The surface this binder covers on the bacterial regulatory protein ArsR is mostly helical, with hydrophobic side chains bordered by charged ones, many of them lysines. The binder is an 88-residue minibinder with three helices. All structures and outcomes described here come from computational models, and none has been checked in the laboratory.

Target sequence: MKEDAYEMYASIFKALAHPKRIMIVELLSKYGELCVCSIAQKLNIDQPSVSKHLNILKNAGIVRSEKKGLTVNYKLQTPCILNSLKCAANIIKEDLKGKFSLSTEIDFEIDEQKIREGD

Starting binder: SPSLSPEQLTGFAGIYAAAAIVAAADGGSEEEIYELLRLMRERAREAVRVAREEGEDTRELARELREFVELVERIVEEILRRQRRRAS

Predicted structure:
């Protein structure tokens, strides 16, 4: 039962387990809604590939389609879906911290010197 | 064009990280897994950069994201190492 709940959360991230699919979610966060052609142009990939990724995201409940006259636009499933994805990501992270016997909270920090060198 | 806030960029770094861990555990393509890790690092760096441009003190954020990135990379590399041993 608890492992089944973990598998449900993991299935959402299986749908996100492709770089282009998360980039699509980023674009929809930035622009609100976009058609396939706009997403394809911004990501510099062909429209059939974008449509395939969008269908995967749609079937996972991450995005939805909406007809606007003769075009089909895509948007995040709900305005708050990003918060839900962040919560699910934290659940996965906390589970892994337990399996690695880490009891301390890991603060997300980046050394500014390392960032400048990495640019 | 619109841009993501430091909070949104940090959130996406976490989303990329979780996706990489799940993909590794599920036996996914190593090429795609490493790209997910690359994007995680890029969004973490971008979060710090944008926060600094907005005038925030970024020292705590930068340290937090560095430790997070290092942890995720260690976990993913261990998963991939175990996968390679089973495949050989």
């Amino acid at each position: 039962m608890k492992e089944d709940a973990y598998e449900m959360y993991a299935s959402i991230f299986k749908a996100l387990a492709h770089p282009k699919r998360i980039m699509i979610v980023e674009l929809l966060s930035k622009y609100g809604e976009l058609c396939v052609c706009s997403i394809a142009q911004k990501l510099n990939i062909d429209q059939p590939s974008v449509s395939k990724h969008l269908n995967i995201l749609k079937n996972a409940g991450i995005v939805r389609s909406e007809k606007k006259g003769l075009t089909v636009n895509y948007k995040l499933q709900t305005p708050c879906i990003l918060n839900s994805l962040k919560c699910a990501a934290n659940i996965i992270k906390e589970d892994l911290k337990g399996k690695f016997s880490l009891s301390t909270e890991i603060d997300f920090e980046i050394d500014e010197q390392k960032i400048r060198e990495g640019d | 064009s619109p841009s993501l806030s430091p909070e949104q960029l940090t959130g996406f770094a976490g989303i990329y990280a979780a996706a990489a861990i799940v993909a590794a555990a599920d036996g996914g393509s190593e090429e795609e897994i490493y790209e997910l890790l690359r994007l995680m690092r890029e969004r973490a760096r971008e979060a710090v950069r944008v926060a600094r441009e907005e005038g925030e003190d970024t020292r705590e954020l930068a340290r937090e994201l560095r430790e997070f990135v290092e942890l995720v990379e260690r976990i993913v590399e261990e998963i991939l190492r175990r996968q390679r041993r089973r495949a050989s």

At the start, the binder's first helix lies across target Phe13, Ile22, Glu26 and Leu85. Its second helix sits by target Pro19, and its third reaches target Lys93, Leu96 and Phe100. Each step changes the binder and is compared with the running best, initially this starting design.

Step 1. Binder Glu60 and Glu64, in the third helix, have no steady contact with the target. What does E60H+E64N do?

Prediction: The variant ranks about the same and is set aside. The pose shifts, but neither new side chain engages the target, which probably explains why removing these charges matters little.

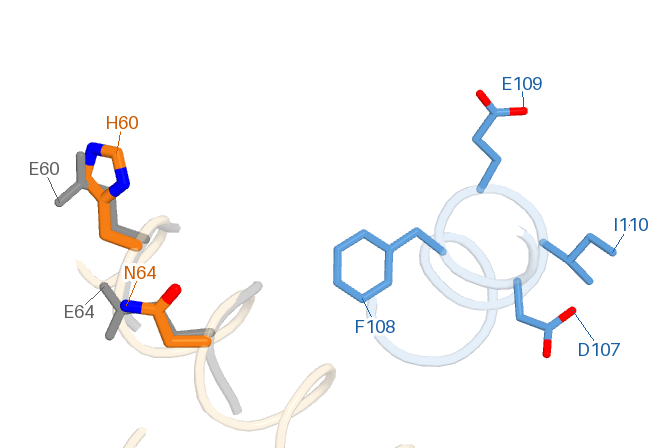
E60H+E64N near target Asp107, Phe108, Glu109 and Ile110, with old side chains in gray, new ones in orange and target residues in blue. In every panel, a dashed line is a polar contact in that particular model; the discussion ignores those that don't recur across predictions.

Step 2. Binder Ala62, in the same helix, also lacks a steady partner. How does the long, positive side chain of A62R fare?

Prediction: Predicted affinity is essentially unchanged, and the running best stays. Arg62 finds no partner either, although in the shifted pose binder Ile79 meets target Phe100.

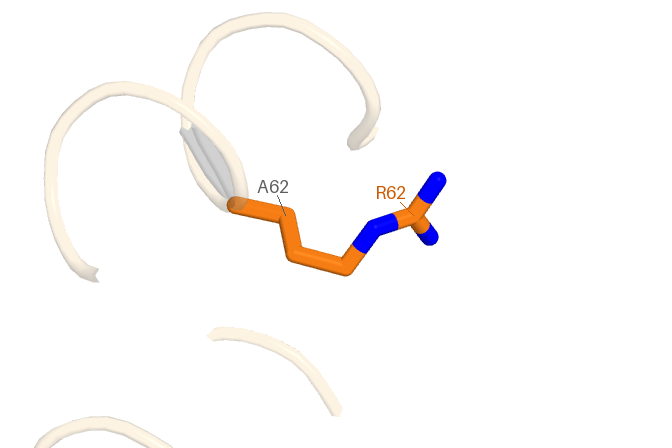
A62R, with the old binder overlaid on the new pose and no target residue near enough to draw.

Step 3. In the first helix, binder Tyr16 rests against target Ile22 and Glu26 and hydrogen-bonds to the latter, while binder Ala18 touches target Phe13 and Ala89. What follows from Y16F+A18V?

Prediction: This is expected to be a far weaker binder and is dropped. No reliable pose emerges, so its contacts are unknown. Phenylalanine lacks the hydroxyl that bonds to Glu26, and valine is bulkier and less suited to a helix than alanine; either could be responsible.

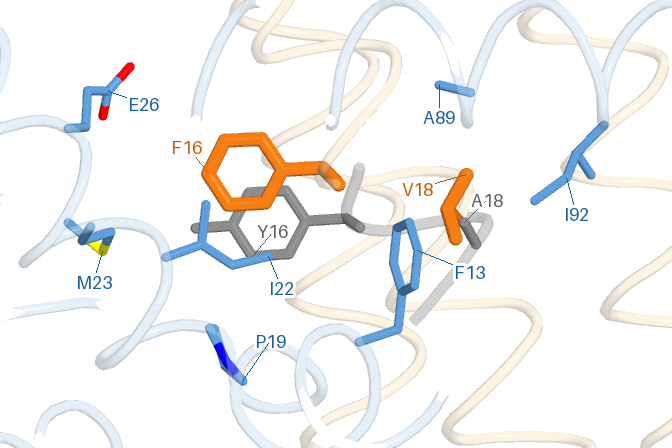
Y16F+A18V with target Phe13, Ile22, Glu26 and Ala89 among the residues drawn.

Step 4. Binder Asp26, in the first helix, forms a salt bridge with target Lys14, whereas binder Arg66, in the third, has no steady contact. How does D26Y+R66D compare?

Prediction: It ranks about level and is not kept. Tyr26 lies against Lys14 without a salt bridge, Asp66 stays free, and the shifted pose separates binder Ile75 from target Phe100. The bridge seems dispensable, perhaps because ring packing substitutes for it.

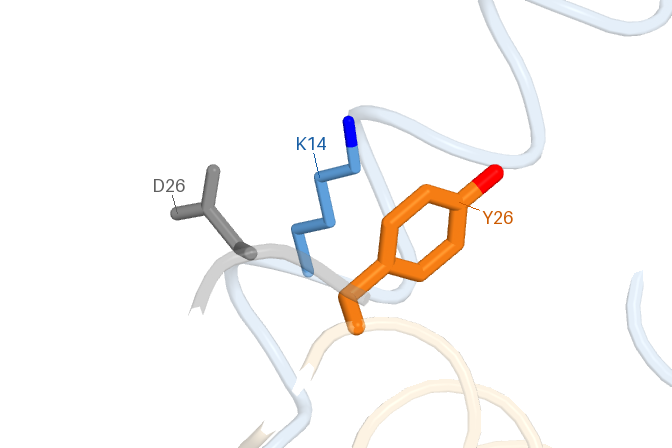
D26Y beside target Lys14.

Step 5. In the second helix, binder Glu32 hydrogen-bonds to target His18 and touches Pro19, and binder Leu36 contacts target Ala17 and Pro19. What is the effect of E32N+L36M?

Prediction: The pair is expected to help and enters the running best. Asn32 keeps Pro19 but gives up the hydrogen bond, while Met36 spans Ala17, His18 and Pro19. The pose shifts, and binder Leu39 leaves Pro19. Flexible methionine may follow this stretch of the target more closely, though neither change can be credited alone.

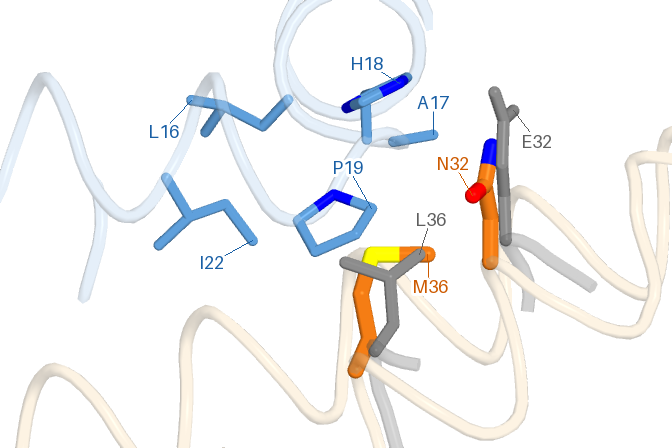
E32N+L36M beside target Ala17, His18 and Pro19.

Step 6. Binder Ala18 sits against target Phe13 and Ala89, and binder Ala23, further along the first helix, only grazes target Ala17. What comes of A18L+A23S?

Prediction: Predicted affinity is much lower, so the variant is discarded. Leu18 touches Phe13 and trades Ala89 for Ile92, while Ser23 has no steady contact. As the pose shifts, binder Ala19 loses target Leu16 and binder Val22 loses target Lys14. Leucine may wedge the helix away, although the serine could also contribute.

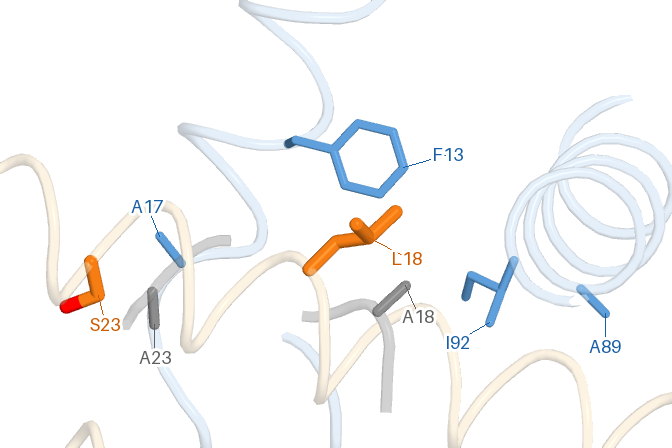
A18L+A23S with target Phe13, Ala17, Ala89 and Ile92.

Step 7. Binder Phe12, in the first helix, nestles among target Ile22, Val25, Glu26, Ser29 and Leu82. Binder Leu71, in the third, leans on target Lys97. Where does F12H+L71F rank?

Prediction: It ranks far lower and is dropped, with no pose that can be trusted. Polar histidine plausibly suits this largely hydrophobic patch poorly, but the larger ring at position 71 may share the blame.

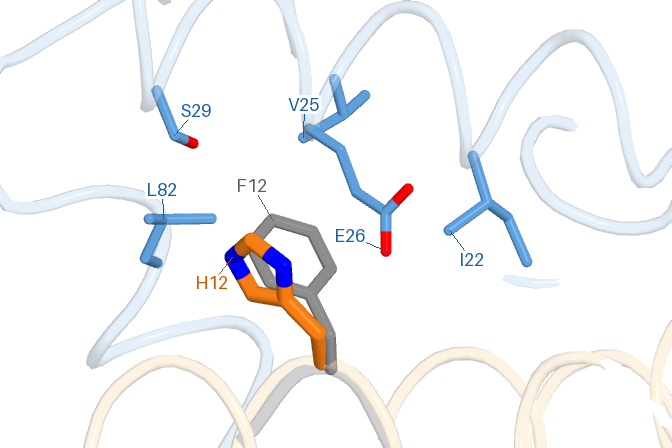
F12H near target Ile22, Val25, Glu26, Ser29 and Leu82, with the variant overlaid on the earlier design's pose.

Step 8. Binder Glu7, early in the first helix, makes a salt bridge with target Lys86, and binder Tyr16 contacts target Ile22 and Glu26. What happens with E7M+Y16R?

Prediction: These changes are expected to hurt badly and are not retained. Met7 merely brushes Lys86. Arg16 touches Ile22 and forms a salt bridge with Glu26, yet the pose shifts and binder Phe12 and Ile15 both lose Ile22. The new charge pair apparently cannot make up for the lost ring, the lost bridge to Lys86, or both.

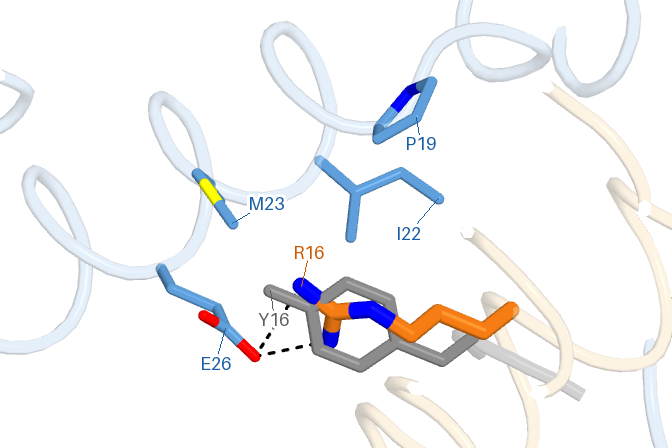
Y16R with target Pro19, Ile22, Met23 and Glu26.

Step 9. Binder Gly11, in the first helix, makes only glancing contact with target Lys86. What does G11D do?

Prediction: The variant is expected to be a stronger binder and becomes the running best. Asp11 rests against Lys86 and forms a salt bridge with it. The gain could come from the charge pairing, or simply from giving a flexible glycine position a side chain that meets the target.

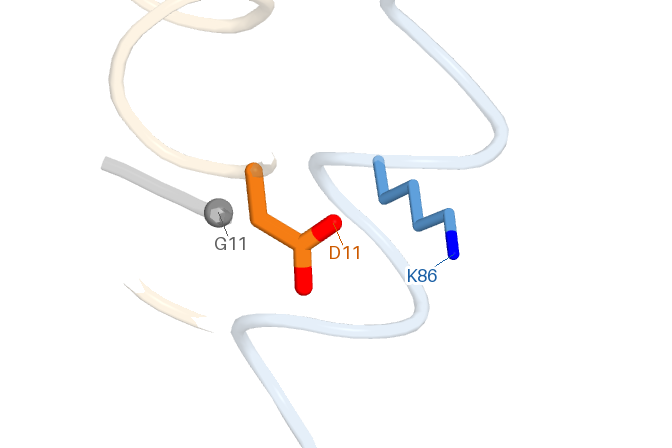
G11D beside target Lys86.

Step 10. Binder Tyr16 still touches target Ile22 and hydrogen-bonds to Glu26, while binder Glu67, in the third helix, has no steady partner. How does Y16L+E67D fare?

Prediction: Predicted affinity is far lower, and the running best stands. Leu16 keeps Ile22 but loses Glu26, and binder Phe12 and Ile15 again come away from Ile22. Asp67 makes no steady contact, so suspicion falls on the leucine.

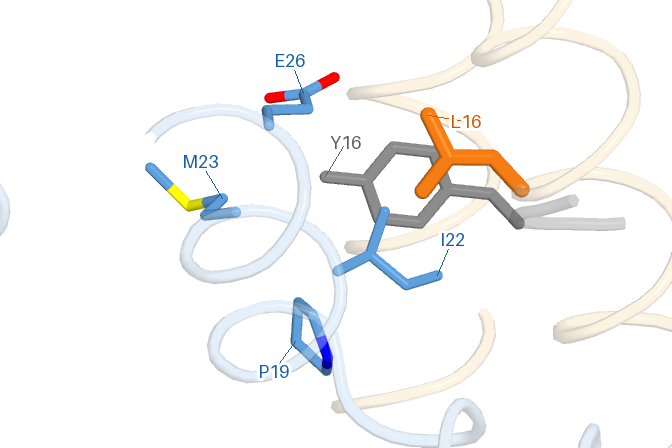
Y16L with target Pro19, Ile22, Met23 and Glu26.

Step 11. Binder Asp11 is paired with target Lys86. What happens when D11S puts a small, neutral side chain there?

Prediction: The ranking hardly moves, and Asp11 stays. Ser11 touches Lys86 and target Leu82, and binder Gln8 also reaches Leu82. The salt bridge therefore seems optional, with a small polar residue that packs here serving about as well.

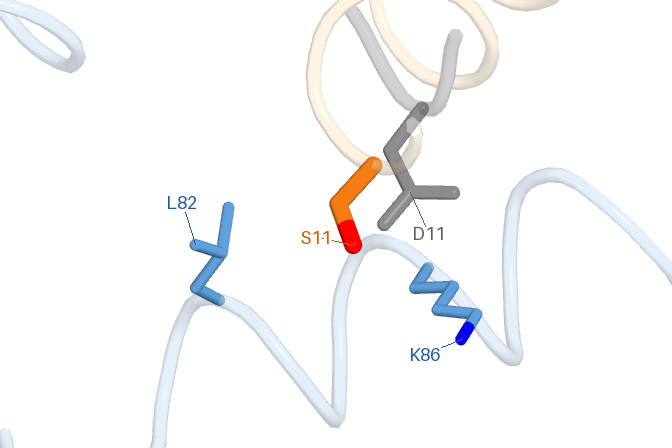
D11S beside target Leu82 and Lys86.

Step 12. Binder Glu60 remains without a steady target contact. What is the effect of E60A?

Prediction: It is expected to make little difference and is left out. Ala60 is likewise uninvolved. Elsewhere, binder Arg82 hydrogen-bonds to target Ser103, while binder Glu78 approaches the similarly charged target Asp107; these effects may offset each other.

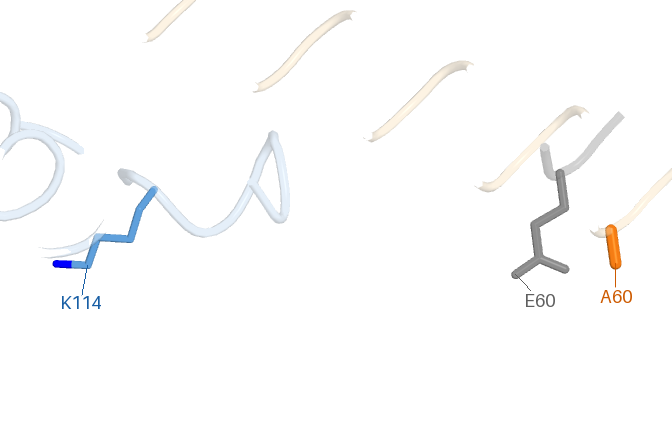
E60A near target Lys114.

Step 13. Binder Tyr16 lies against target Ile22 and bonds to Glu26. What does Y16L do on its own?

Prediction: The design ranks far lower and is rejected. Leu16 holds only Ile22, which binder Phe12 and Ile15 lose once more. This change is thus enough to account for the drop in step 10. Tyrosine probably both secures Glu26 and helps seat its neighbors on Ile22.

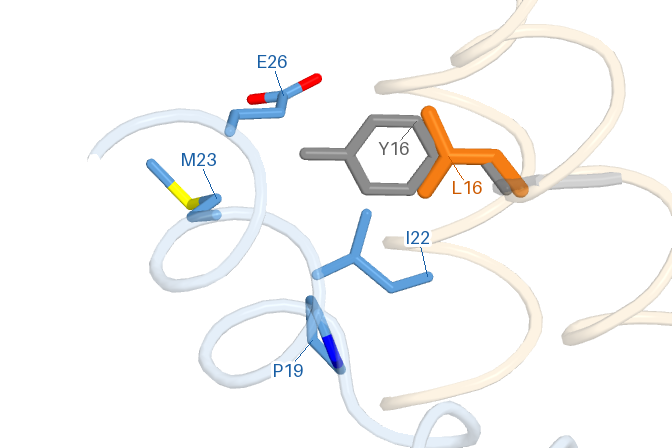
Y16L as a lone change, with target Pro19, Ile22, Met23 and Glu26.

Step 14. Binder Ile15, in the first helix, contacts target Phe13, Ile22 and Leu85. Binder Phe68, in the third, lies on target Lys93. How does I15F+F68K compare?

Prediction: Predicted affinity is higher, and both changes join the running best. Phe15 keeps Phe13 and Leu85, leaves Ile22 and adds Leu82 and Lys86. Binder Ile75 gains target Leu96 and Leu102, while binder Phe12 loses target Leu82 and binder Ala19 loses target Leu16. Lys68 sits near Lys93, a pairing that should repel, so the better-filled hydrophobic patch at position 15 is the likelier cause, though it is not tested alone.

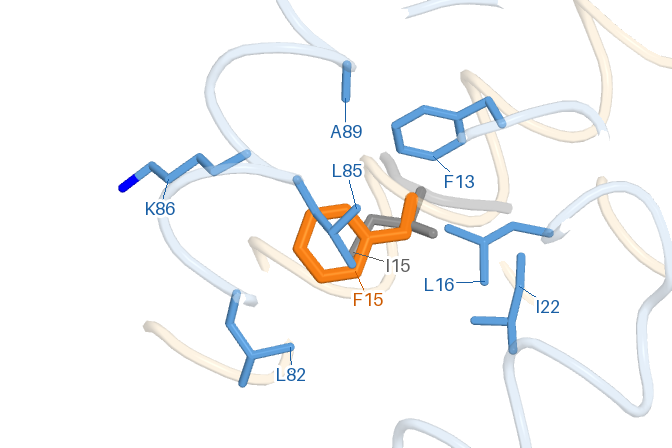
I15F with target Phe13, Leu82, Leu85 and Lys86 among the residues drawn.

Step 15. Binder Ala18 still faces target Phe13 and Ala89. What follows from A18M alone?

Prediction: The change is expected to hurt and is not carried forward. Met18 keeps both partners and adds target Ile92, Lys93 and Phe108, but the pose shifts. Binder Phe12, Ala25 and Leu39 gain contacts, while binder Val22, Leu71 and Ile75 lose target Ile92, Lys97 and Leu96, respectively. Extra bulk here seems to disturb the fit, consistent with the valine and leucine variants.

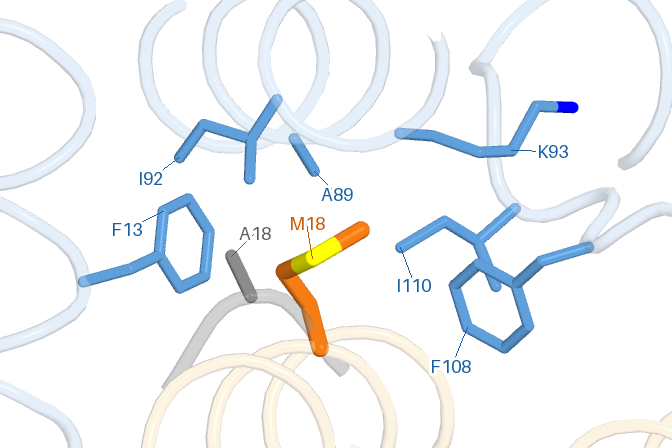
A18M with target Phe13, Ala89, Ile92, Lys93 and Phe108.

Step 16. Binder Ile79, late in the third helix, rests on target Phe100. Where does I79L rank?

Prediction: It ranks about the same, so isoleucine remains. Leu79 only skims target Leu96, and binder Ile75 loses target Leu102. This end of the interface appears to tolerate some loosening.

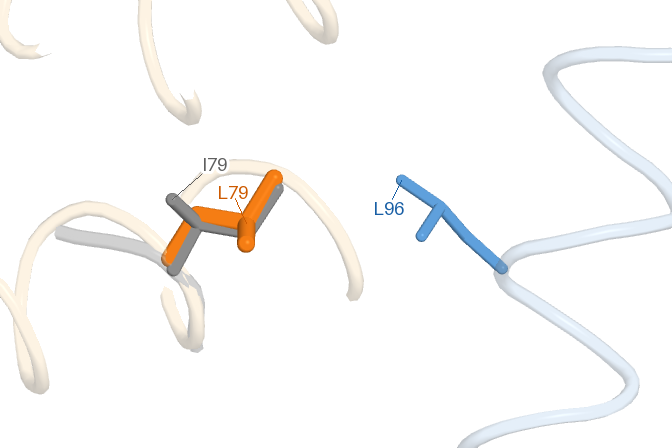
I79L near target Leu96, with the old binder overlaid on the new pose.

Step 17. Binder Glu70, in the third helix, has no steady target contact. What does the large ring of E70W bring?

Prediction: Predicted affinity stays much as it was, and the change is not adopted. Binder Leu39 picks up target Met23, but Trp70 itself finds no lasting partner, so its hydrophobic surface presumably goes unused.

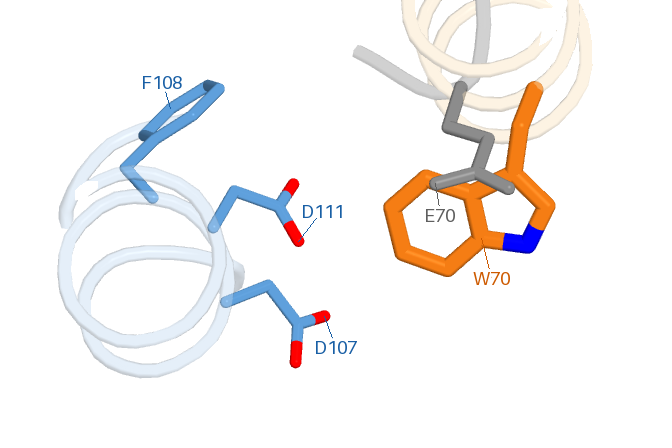
E70W near target Asp107, Phe108 and Asp111.

Step 18. Binder Phe12 now contacts target Ile22, Val25, Glu26 and Ser29, and binder Ile79 touches target Phe100. What comes of F12A+I79V?

Prediction: The result is expected to be a much weaker binder and is discarded. Ala12 retains only Glu26, and binder Pro2 loses target Tyr31. Since Val79 still reaches Phe100, the missing ring at position 12 is the more likely cause.

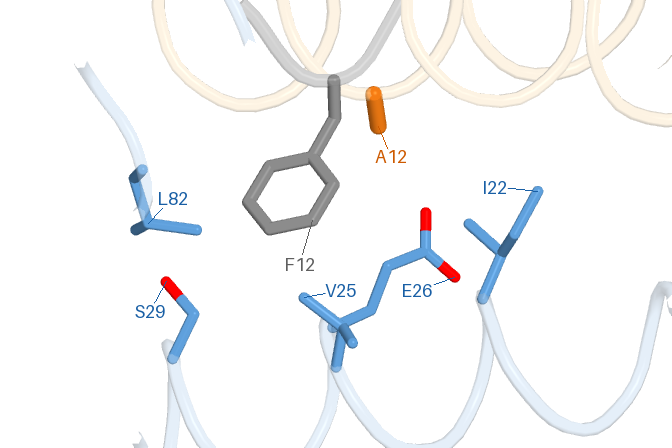
F12A with target Ile22, Val25, Glu26, Ser29 and Leu82.

Step 19. Binder Glu70 and Glu73, in the third helix, both lack steady contacts. How does E70Q+E73K fare?

Prediction: The pair is expected neither to help nor to hurt, and the running best holds. Both new side chains remain unengaged, and binder Ile79 slips off target Phe100 at no evident cost.

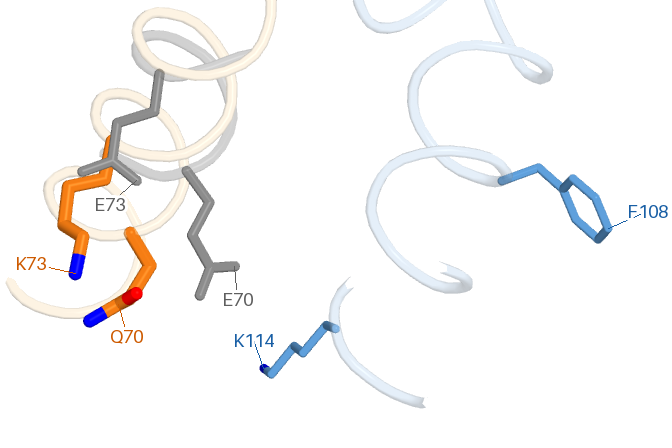
E70Q+E73K near target Phe108 and Lys114.

The overall best is the design from step 14, carrying G11D+I15F+E32N+L36M+F68K. It ranks far higher than the start, and its interface is predicted with confidence.

Final binder: SPSLSPEQLTDFAGFYAAAAIVAAADGGSEENIYEMLRLMRERAREAVRVAREEGEDTRELARELREKVELVERIVEEILRRQRRRAS

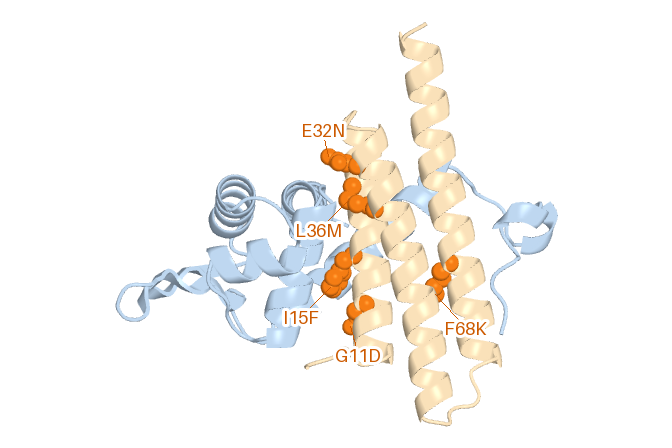
The final complex, with the target pale blue, the binder pale orange and side chains that differ from the start as orange spheres.

Against this target, the predictions favor an interface carried by the binder's first helix. They favor phenylalanine at position 12, over target Ile22 and Val25, and tyrosine at 16, bonded to target Glu26. Position 15 appears to suit an aromatic ring among target Phe13, Leu82 and Leu85, while 18 is best left as alanine. At 11, aspartate or serine beside target Lys86 is preferred to glycine. In the second helix, Asn32 and Met36 are favored as a pair around target Pro19.

The third helix adds packing near target Leu96, Phe100 and Leu102 but seems more forgiving, and the changes tried at its unengaged positions are predicted to gain nothing. The models argue most clearly against replacing the binder's Phe12 or Tyr16 and against crowding position 18, where even added contacts come with lower predicted affinity.